# Refining a helical minibinder against MraZ

The binder covers a surface of MraZ, a transcriptional regulator from Parvularcula, made of strands, their neighbouring loops and small stretches of helix. This surface mixes nonpolar side chains with charges of both signs, and the 66-residue minibinder lays two helices across it.

Target sequence, possibly one domain of the protein: MATVEGQVTERGDLRAAARFTGRFPGKLDTKSRVVIPTEFRQQLVAPEVYAFPSLTEDVLQLGTAEMLADLLEAIAGQDVYDEDRWLIEEEITAGVLRLAIDETGRVSLPKNLREHAKLSGPVGFAGRGRHFILADAAWLEARRLKARQAAGRHAETLRARSLPSVQSGRKS

Starting binder: SRKEELERELKITEREIDAVEDEIHAIQYSGDKSPENQARLEELFAILKVLFPIEKKLDEMIEALQ

Co-folded model of the target and the binder:
């Protein structure tokens, strides 16, 4: 059966195979290590993770060896000046680090990464699809609350677009 | 004591891990992608694969004595 539905399913399966989802608490220990959630470690093909200090947020982006290519592809899709693109690509290439995962699922975070994300104790992990992030626990909670507030502001609009005739009759 | 001996061994192992990780990070920050540096990185990661189980075992033995 080679229908359009079959092709869509195959594309969806390929995308789902590289997904990091969910939120998980964590802690930076006294030796500057964090435990990578089991759910995320299952998506890694080797006892290693690649880390990048986000250019726009106080978070670390973590993922597989494909993360460098993913970051560069995301920039290639942006409408930026060529000079800016080259500078951003240089920073991404220089900034992605390979970190070893130990027998208990911990990674040691270099000082530069800890300082970028302002990590000192409680932390959190959140999936973002093809990569995940590591951030200060309070930062993640604030981000989650902002997302819920944004969704609330648009909930009535989204419902109205799904049922436009119902909403137009309400005032009458 | 037995616990003090294990703690000393753990400290030595942790210093070895730290030194290996420091060299890994220095090579990565250098930007030098030479075949020699890439081969050295693989050696260093392989050394961590040996040291990590030793660290874990020492941690477990110390915890069992507390």
């Amino acid at each position: 059966m080679a229908t359009v539905e079959g092709q869509v399913t195959e594309r969806g399966d390929l995308r789902a195979a590289a997904r990091f989802t969910g939120r998980f608490p964590g802690k930076l220990d006294t030796k500057s290590r964090v435990v990578i959630p089991t759910e995320f470690r299952q998506q890694l093909v080797a006892p290693e993770v690649y880390a990048f200090p986000s250019l726009t947020e106080d978070v670390l982006q973590l993922g597989t060896a494909e993360m460098l290519a993913d970051l560069l592809e995301a920039i290639a899709g942006q409408d930026v000046y060529d000079e800016d693109r080259w500078l951003i690509e240089e920073e991404i290439t220089a900034g992605v680090l390979r970190l070893a995962i130990d027998e208990t699922g911990r990674v040691s975070l270099p000082k530069n990464l800890r300082e970028h994300a302002k990590l000192s104790g409680p932390v959190g992990f959140a999936g973002r699809g093809r990569h995940f992030i590591l951030a200060d626990a309070a930062w993640l909670e604030a981000r989650r609350l902002k997302a819920r507030q944004a969704a609330g502001r648009h909930a009535e609009t989204l419902r109205a677009r799904s049922l436009p005739s119902v909403q137009s009759g309400r005032k009458s | 004591s037995r616990k003090e001996e294990l703690e000393r061994e753990l400290k030595i192992t942790e210093r070895e891990i730290d030194a290996v990780e420091d060299e890994i990070h220095a090579i990565q920050y250098s930007g030098d992608k030479s075949p020699e540096n890439q081969a050295r990185l693989e050696e260093l990661f392989a050394i961590l694969k040996v040291l990590f189980p030793i660290e874990k075992k020492l941690d477990e033995m110390i915890e069992a004595l507390q």

All structures and binding effects described here are computed predictions, not laboratory measurements. Each variant is built from, and compared with, the best design so far, called the reference. Mutated residues always belong to the binder, and their contact partners to the target.

## 1. E21Q and F45H

Glu21, on the first helix, hydrogen-bonds to the target's Ser108. Phe45, on the second, lies against Arg98 and Ala100. After E21Q and F45H, the binder is predicted to hold the target far more loosely than the reference does.

No reliable binding arrangement emerges. Histidine's smaller, more polar ring may cover the target less well, though either mutation could be responsible. The starting design remains the reference.

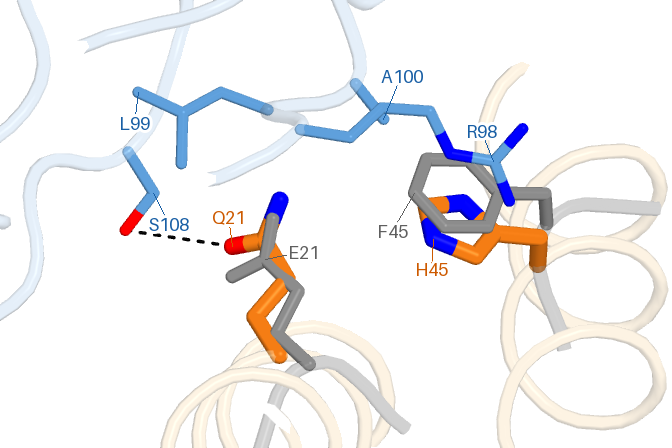
F45H and E21Q near target Arg98, Ala100 and Ser108, with old side chains gray, new ones orange and target residues blue. Here and below, any dashes link polar atoms that lie close in one sampled model; some don't hold up in repeat predictions, and the text doesn't count them.

## 2. E14D and H25Y

On the first helix, Glu14 forms a salt bridge with the target's Lys31, and His25 rests on Pro110. Predicted affinity following E14D and H25Y turns out higher.

Asp14 keeps the bridge and also nestles against Lys31, while Tyr25 stays on Pro110. Aromatic rings pair well with proline, so either site could supply the gain. This variant becomes the reference.

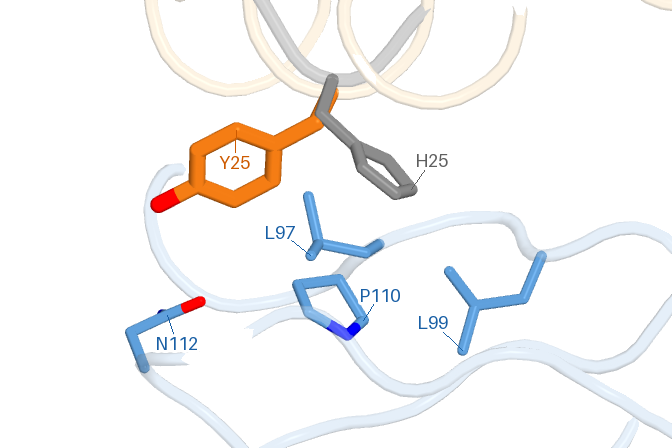
H25Y beside target Leu97, Pro110 and Asn112.

## 3. F45K and K56D

Phe45 covers the target's Arg98 and Ala100, and Lys56, farther along the second helix, touches Glu103. The F45K and K56D changes seem to hurt predicted binding badly.

The binder has no dependable placement. Both mutations plausibly create repulsion, putting lysine near Arg98 and aspartate near Glu103.

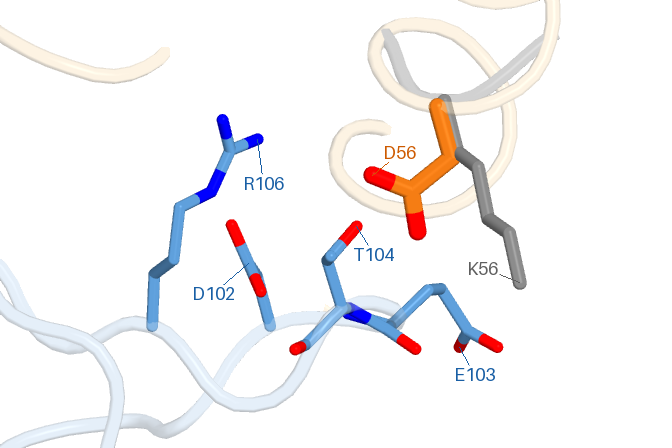
K56D overlaid on the reference pose, near target Asp102, Glu103 and Thr104.

## 4. L10K and F52N

Leu10, on the first helix, only grazes the target's Lys31. Phe52, on the second, spans Ala100, Ile101 and Asp102. Expected affinity after L10K and F52N: sharply reduced.

Asn52 reaches only Asp102, and Lys10 brings a positive charge close to Lys31. Lost nonpolar contact and added repulsion probably both contribute.

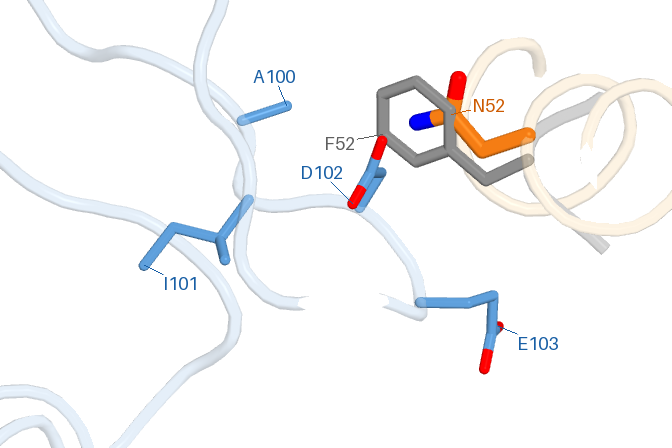
F52N beside target Ala100, Ile101 and Asp102.

## 5. D14E, Y25K, K33L and F45M

Asp14 pairs with the target's Lys31, Tyr25 meets Pro110, and Phe45 meets Arg98 and Ala100. The binder's Lys33, in its loop, brushes Thr93. With all four mutations, the modelled hold is much looser than the reference's.

The complex is left uncertain. D14E merely restores the starting residue, so suspicion falls more on the others, particularly the exchange of two rings for flexible chains.

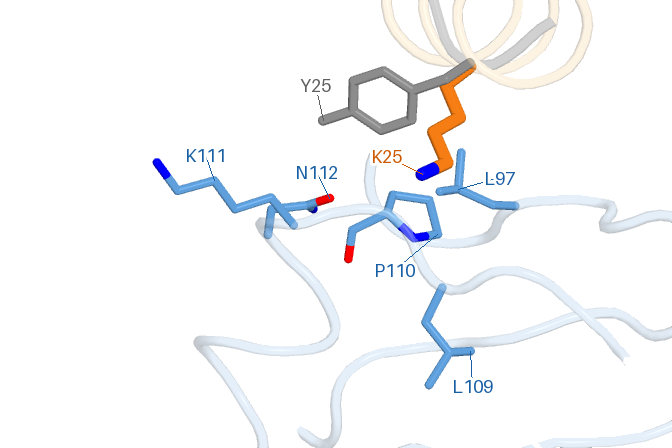
Y25K overlaid on the reference pose, near target Leu97, Pro110 and Asn112.

## 6. L10V, E42D, F45Y and K56F

Leu10 skims the target's Lys31. On the second helix, Glu42 forms a salt bridge with Arg98, Phe45 lies on Arg98 and Ala100, and Lys56 touches Glu103. Computed affinity following these mutations turns out lower.

Val10 still skims Lys31. Tyr45 keeps the old contacts and adds a hydrogen bond to the Arg98 backbone, while Phe56 meets Glu103 and Thr104. Asp42, however, loses the salt bridge, probably because it is too short, and this may outweigh the additions.

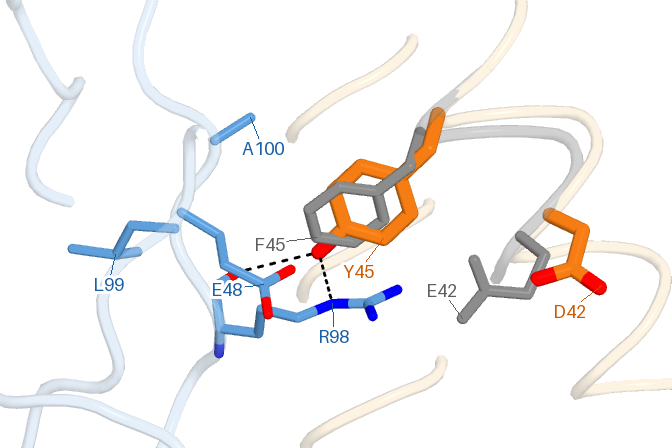
F45Y and E42D near target Glu48, Arg98 and Ala100.

## 7. D14N, I24V, F45Y and F52M

Asp14 bridges to the target's Lys31, and Ile24, on the first helix, lightly touches Arg98. Phe45 and Phe52 together cover Arg98 and Ala100 through Asp102. These changes seem to do considerable harm to predicted binding.

No convincing pose is found. Tyr45 fitted in variant 6, so the lost charge at 14 and lost ring at 52 are likelier causes.

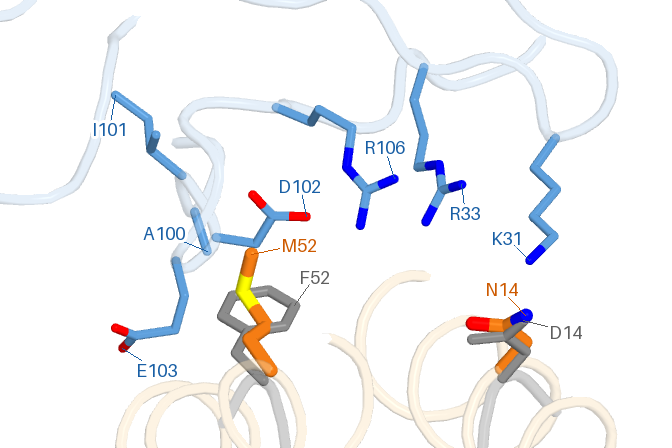
F52M and D14N overlaid on the reference pose, near target Lys31, Ala100, Ile101 and Asp102.

## 8. F45D and F52V

The two phenylalanines flank the target's Ala100, with Phe45 also meeting Arg98 and Phe52 meeting Ile101 and Asp102. Predicted affinity after F45D and F52V: greatly reduced.

The binder's position is unresolved. Aspartate might attract Arg98, but neither small side chain is likely to replace a ring's broad surface.

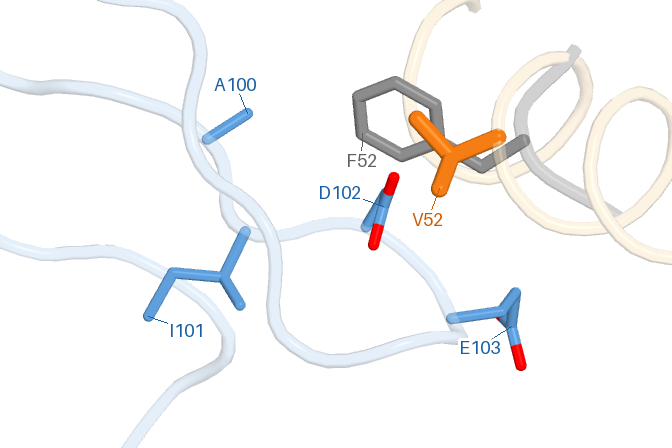
F52V overlaid on the reference pose, beside target Ala100, Ile101 and Asp102.

## 9. Q28R and R40L

Gln28, on the first helix, lies against the target's Leu97 and Arg98 and hydrogen-bonds to the latter's backbone. Arg40, on the second, has no lasting target contact. After Q28R and R40L, the binder is expected to grip far more loosely than the reference.

There is no trustworthy pose to inspect. Q28R is the stronger suspect, as it brings bulk and positive charge toward Arg98.

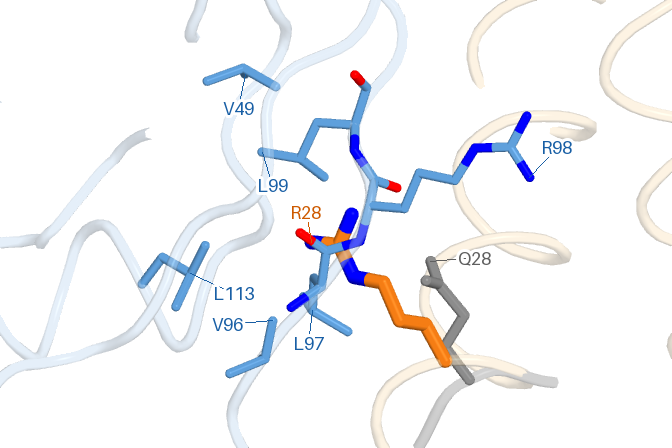
Q28R overlaid on the reference pose, near target Val96, Leu97 and Arg98.

## 10. F45N and D59K

Phe45 sits on the target's Arg98 and Ala100, while Asp59, late in the second helix, forms a salt bridge with Arg106. Modelled affinity following F45N and D59K turns out much lower.

Placement is again doubtful. Asparagine offers little nonpolar surface, and lysine probably turns attraction to Arg106 into repulsion.

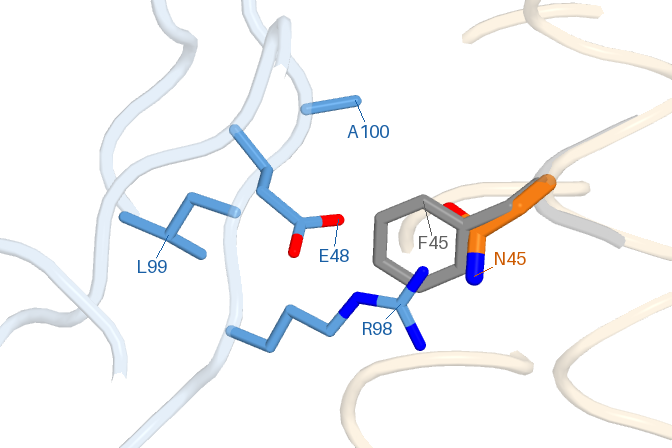
F45N overlaid on the reference pose, near target Arg98, Leu99 and Ala100.

## 11. Y29M and D59E

Tyr29, on the first helix, makes no consistent target contact in the reference, and Asp59 pairs with Arg106. The Y29M and D59E changes seem to help predicted binding.

Met29 settles against the target's Leu97, and Glu59 keeps the salt bridge. Flexible methionine may fit the leucine better, or glutamate may reach its partner more easily. Both carry forward in the new reference.

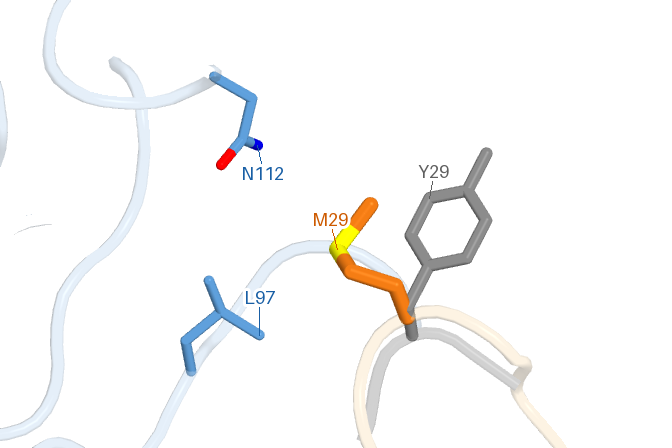
Y29M beside target Leu97 and Asn112.

## 12. E21H, Y25N, K56Y and E60Q

In the current reference, Glu21 only grazes the target's Ser108. Tyr25 touches Leu97, Pro110 and Asn112, hydrogen-bonding to the last. Lys56 meets Glu103 and Thr104, while nearby Glu60 has no steady partner. Computed affinity after these mutations: improved.

His21 rests against Ser108, Tyr56 meets Glu103 and Thr104, and Gln60 stays free. Asn25 retains only Pro110, and the binder's Pro53 loses touch with Glu103. The new rings may compensate, but the contacts do not clearly explain the gain. This variant becomes the reference.

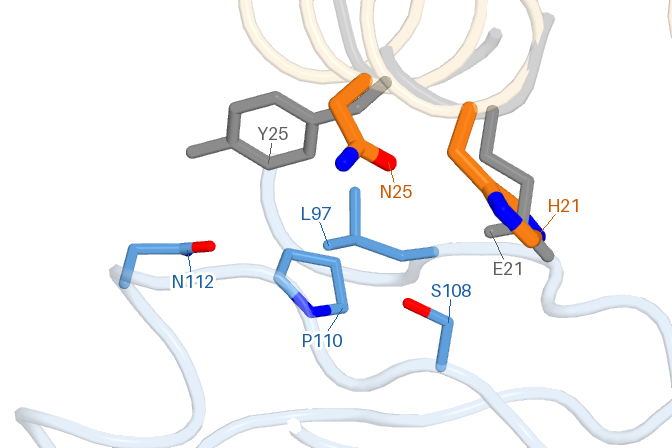
Y25N and E21H near target Leu97, Ser108, Pro110 and Asn112.

## 13. Q28E and M29L

Gln28 contacts the target's Leu97 and Arg98, and Met29 now leans on Asn112. After Q28E and M29L, the predicted hold is far looser than the reference's.

Glu28 keeps Leu97 and the backbone hydrogen bond but no longer lies against Arg98, while Leu29 still meets Asn112. Partly burying a charge may be costly, although such modest contact changes hardly explain so large a drop.

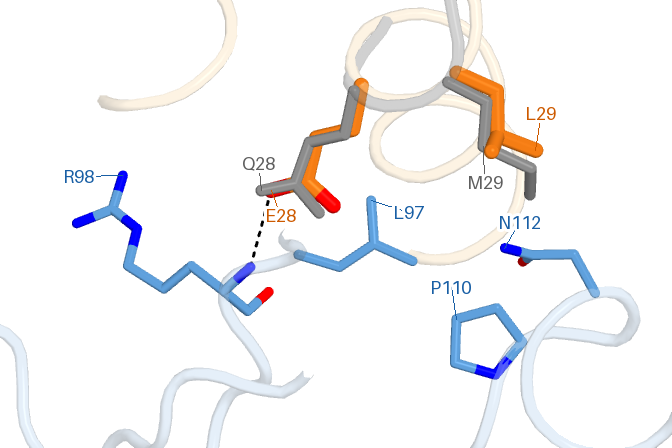
Q28E and M29L near target Leu97, Arg98 and Asn112.

## 14. N25L and E55W

Asn25 touches the target's Pro110. Glu55, on the second helix, forms salt bridges with Arg33 and Arg106 despite the like charge of nearby Asp102. Expected affinity following N25L and E55W turns out much lower.

No credible complex results. Position 25 has accepted quite different residues, which points toward bulky, neutral tryptophan removing the salt bridges.

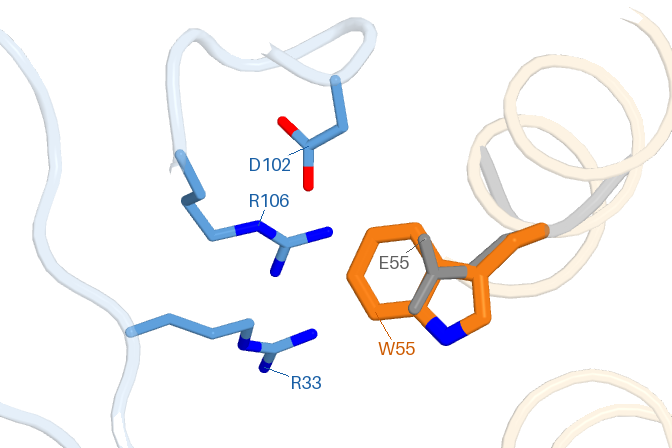
E55W overlaid on the reference pose, near target Arg33, Asp102 and Arg106.

## 15. D18E and F52R

Asp18, on the first helix, lacks a regular partner, while Phe52 covers the target's Ala100 through Asp102. The D18E and F52R changes seem to weaken predicted binding severely.

The binder finds no settled position. D18E is conservative, so placing charged arginine on a partly nonpolar patch is the likelier problem.

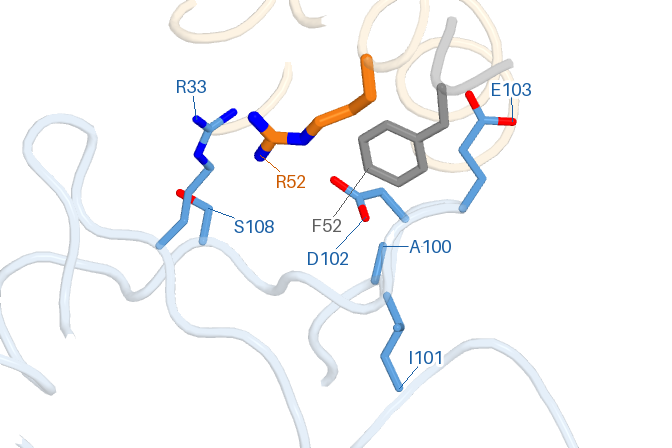
F52R near target Arg33, Ala100, Ile101 and Asp102.

## 16. F52L and E55R

Phe52 lies along the target's Ala100 through Asp102, and Glu55 pairs with Arg33 and Arg106. Modelled affinity after F52L and E55R: steeply reduced.

The arrangement is too uncertain to read. Arg55 would face the target's arginines, and leucine, though nonpolar, lacks a flat aromatic face.

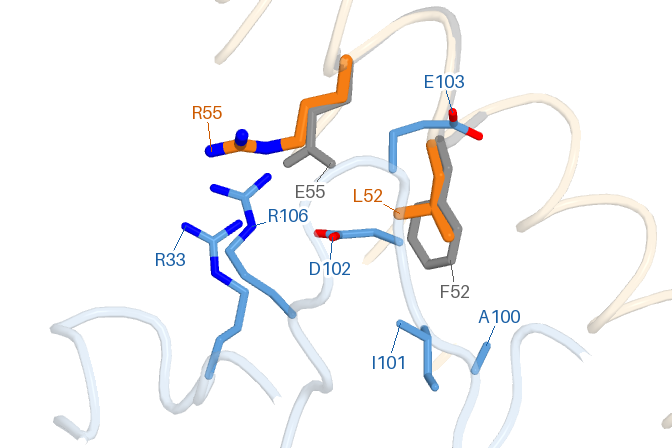
F52L and E55R overlaid on the reference pose, near target Arg33, Ala100, Asp102 and Arg106.

## The final design

Variant 12 is the best overall, with a confidently modelled interface and far better predicted binding than the start. It carries E14D, E21H, H25N, Y29M, K56Y, D59E and E60Q.

Final binder: SRKEELERELKITDREIDAVHDEINAIQMSGDKSPENQARLEELFAILKVLFPIEYKLEQMIEALQ

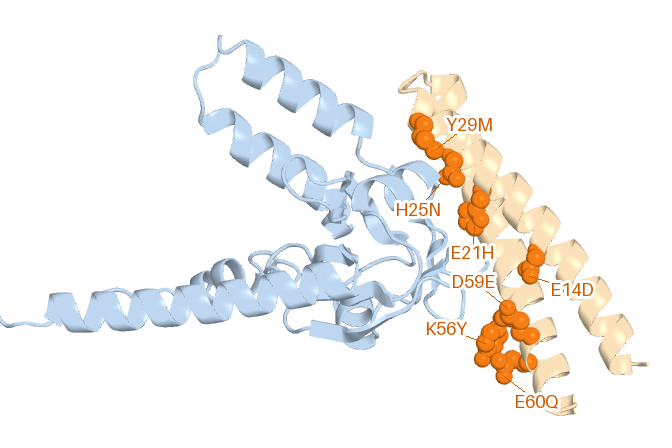
The final complex, with the target pale blue, the binder pale orange and side chains that differ from the start as orange spheres.

## What this target wants

Because mutations always came in groups, individual preferences are inferences. The predictions favor phenylalanine at binder positions 45 and 52, covering the target's Arg98 and Ala100 through Asp102, and neutral Gln28 against Leu97 and the Arg98 backbone. They also favor glutamates at 42, facing Arg98, at 55, facing Arg33 and Arg106, and at 59, facing Arg106.

The surrounding positions allow more choice. The best model puts His21 on the target's Ser108, Asn25 on Pro110, Met29 on Asn112 and Tyr56 on Glu103 and Thr104.

The predictions argue against removing either central aromatic ring, shortening Glu42, putting a charge at 28, or placing positive side chains opposite the target's arginines and Lys31.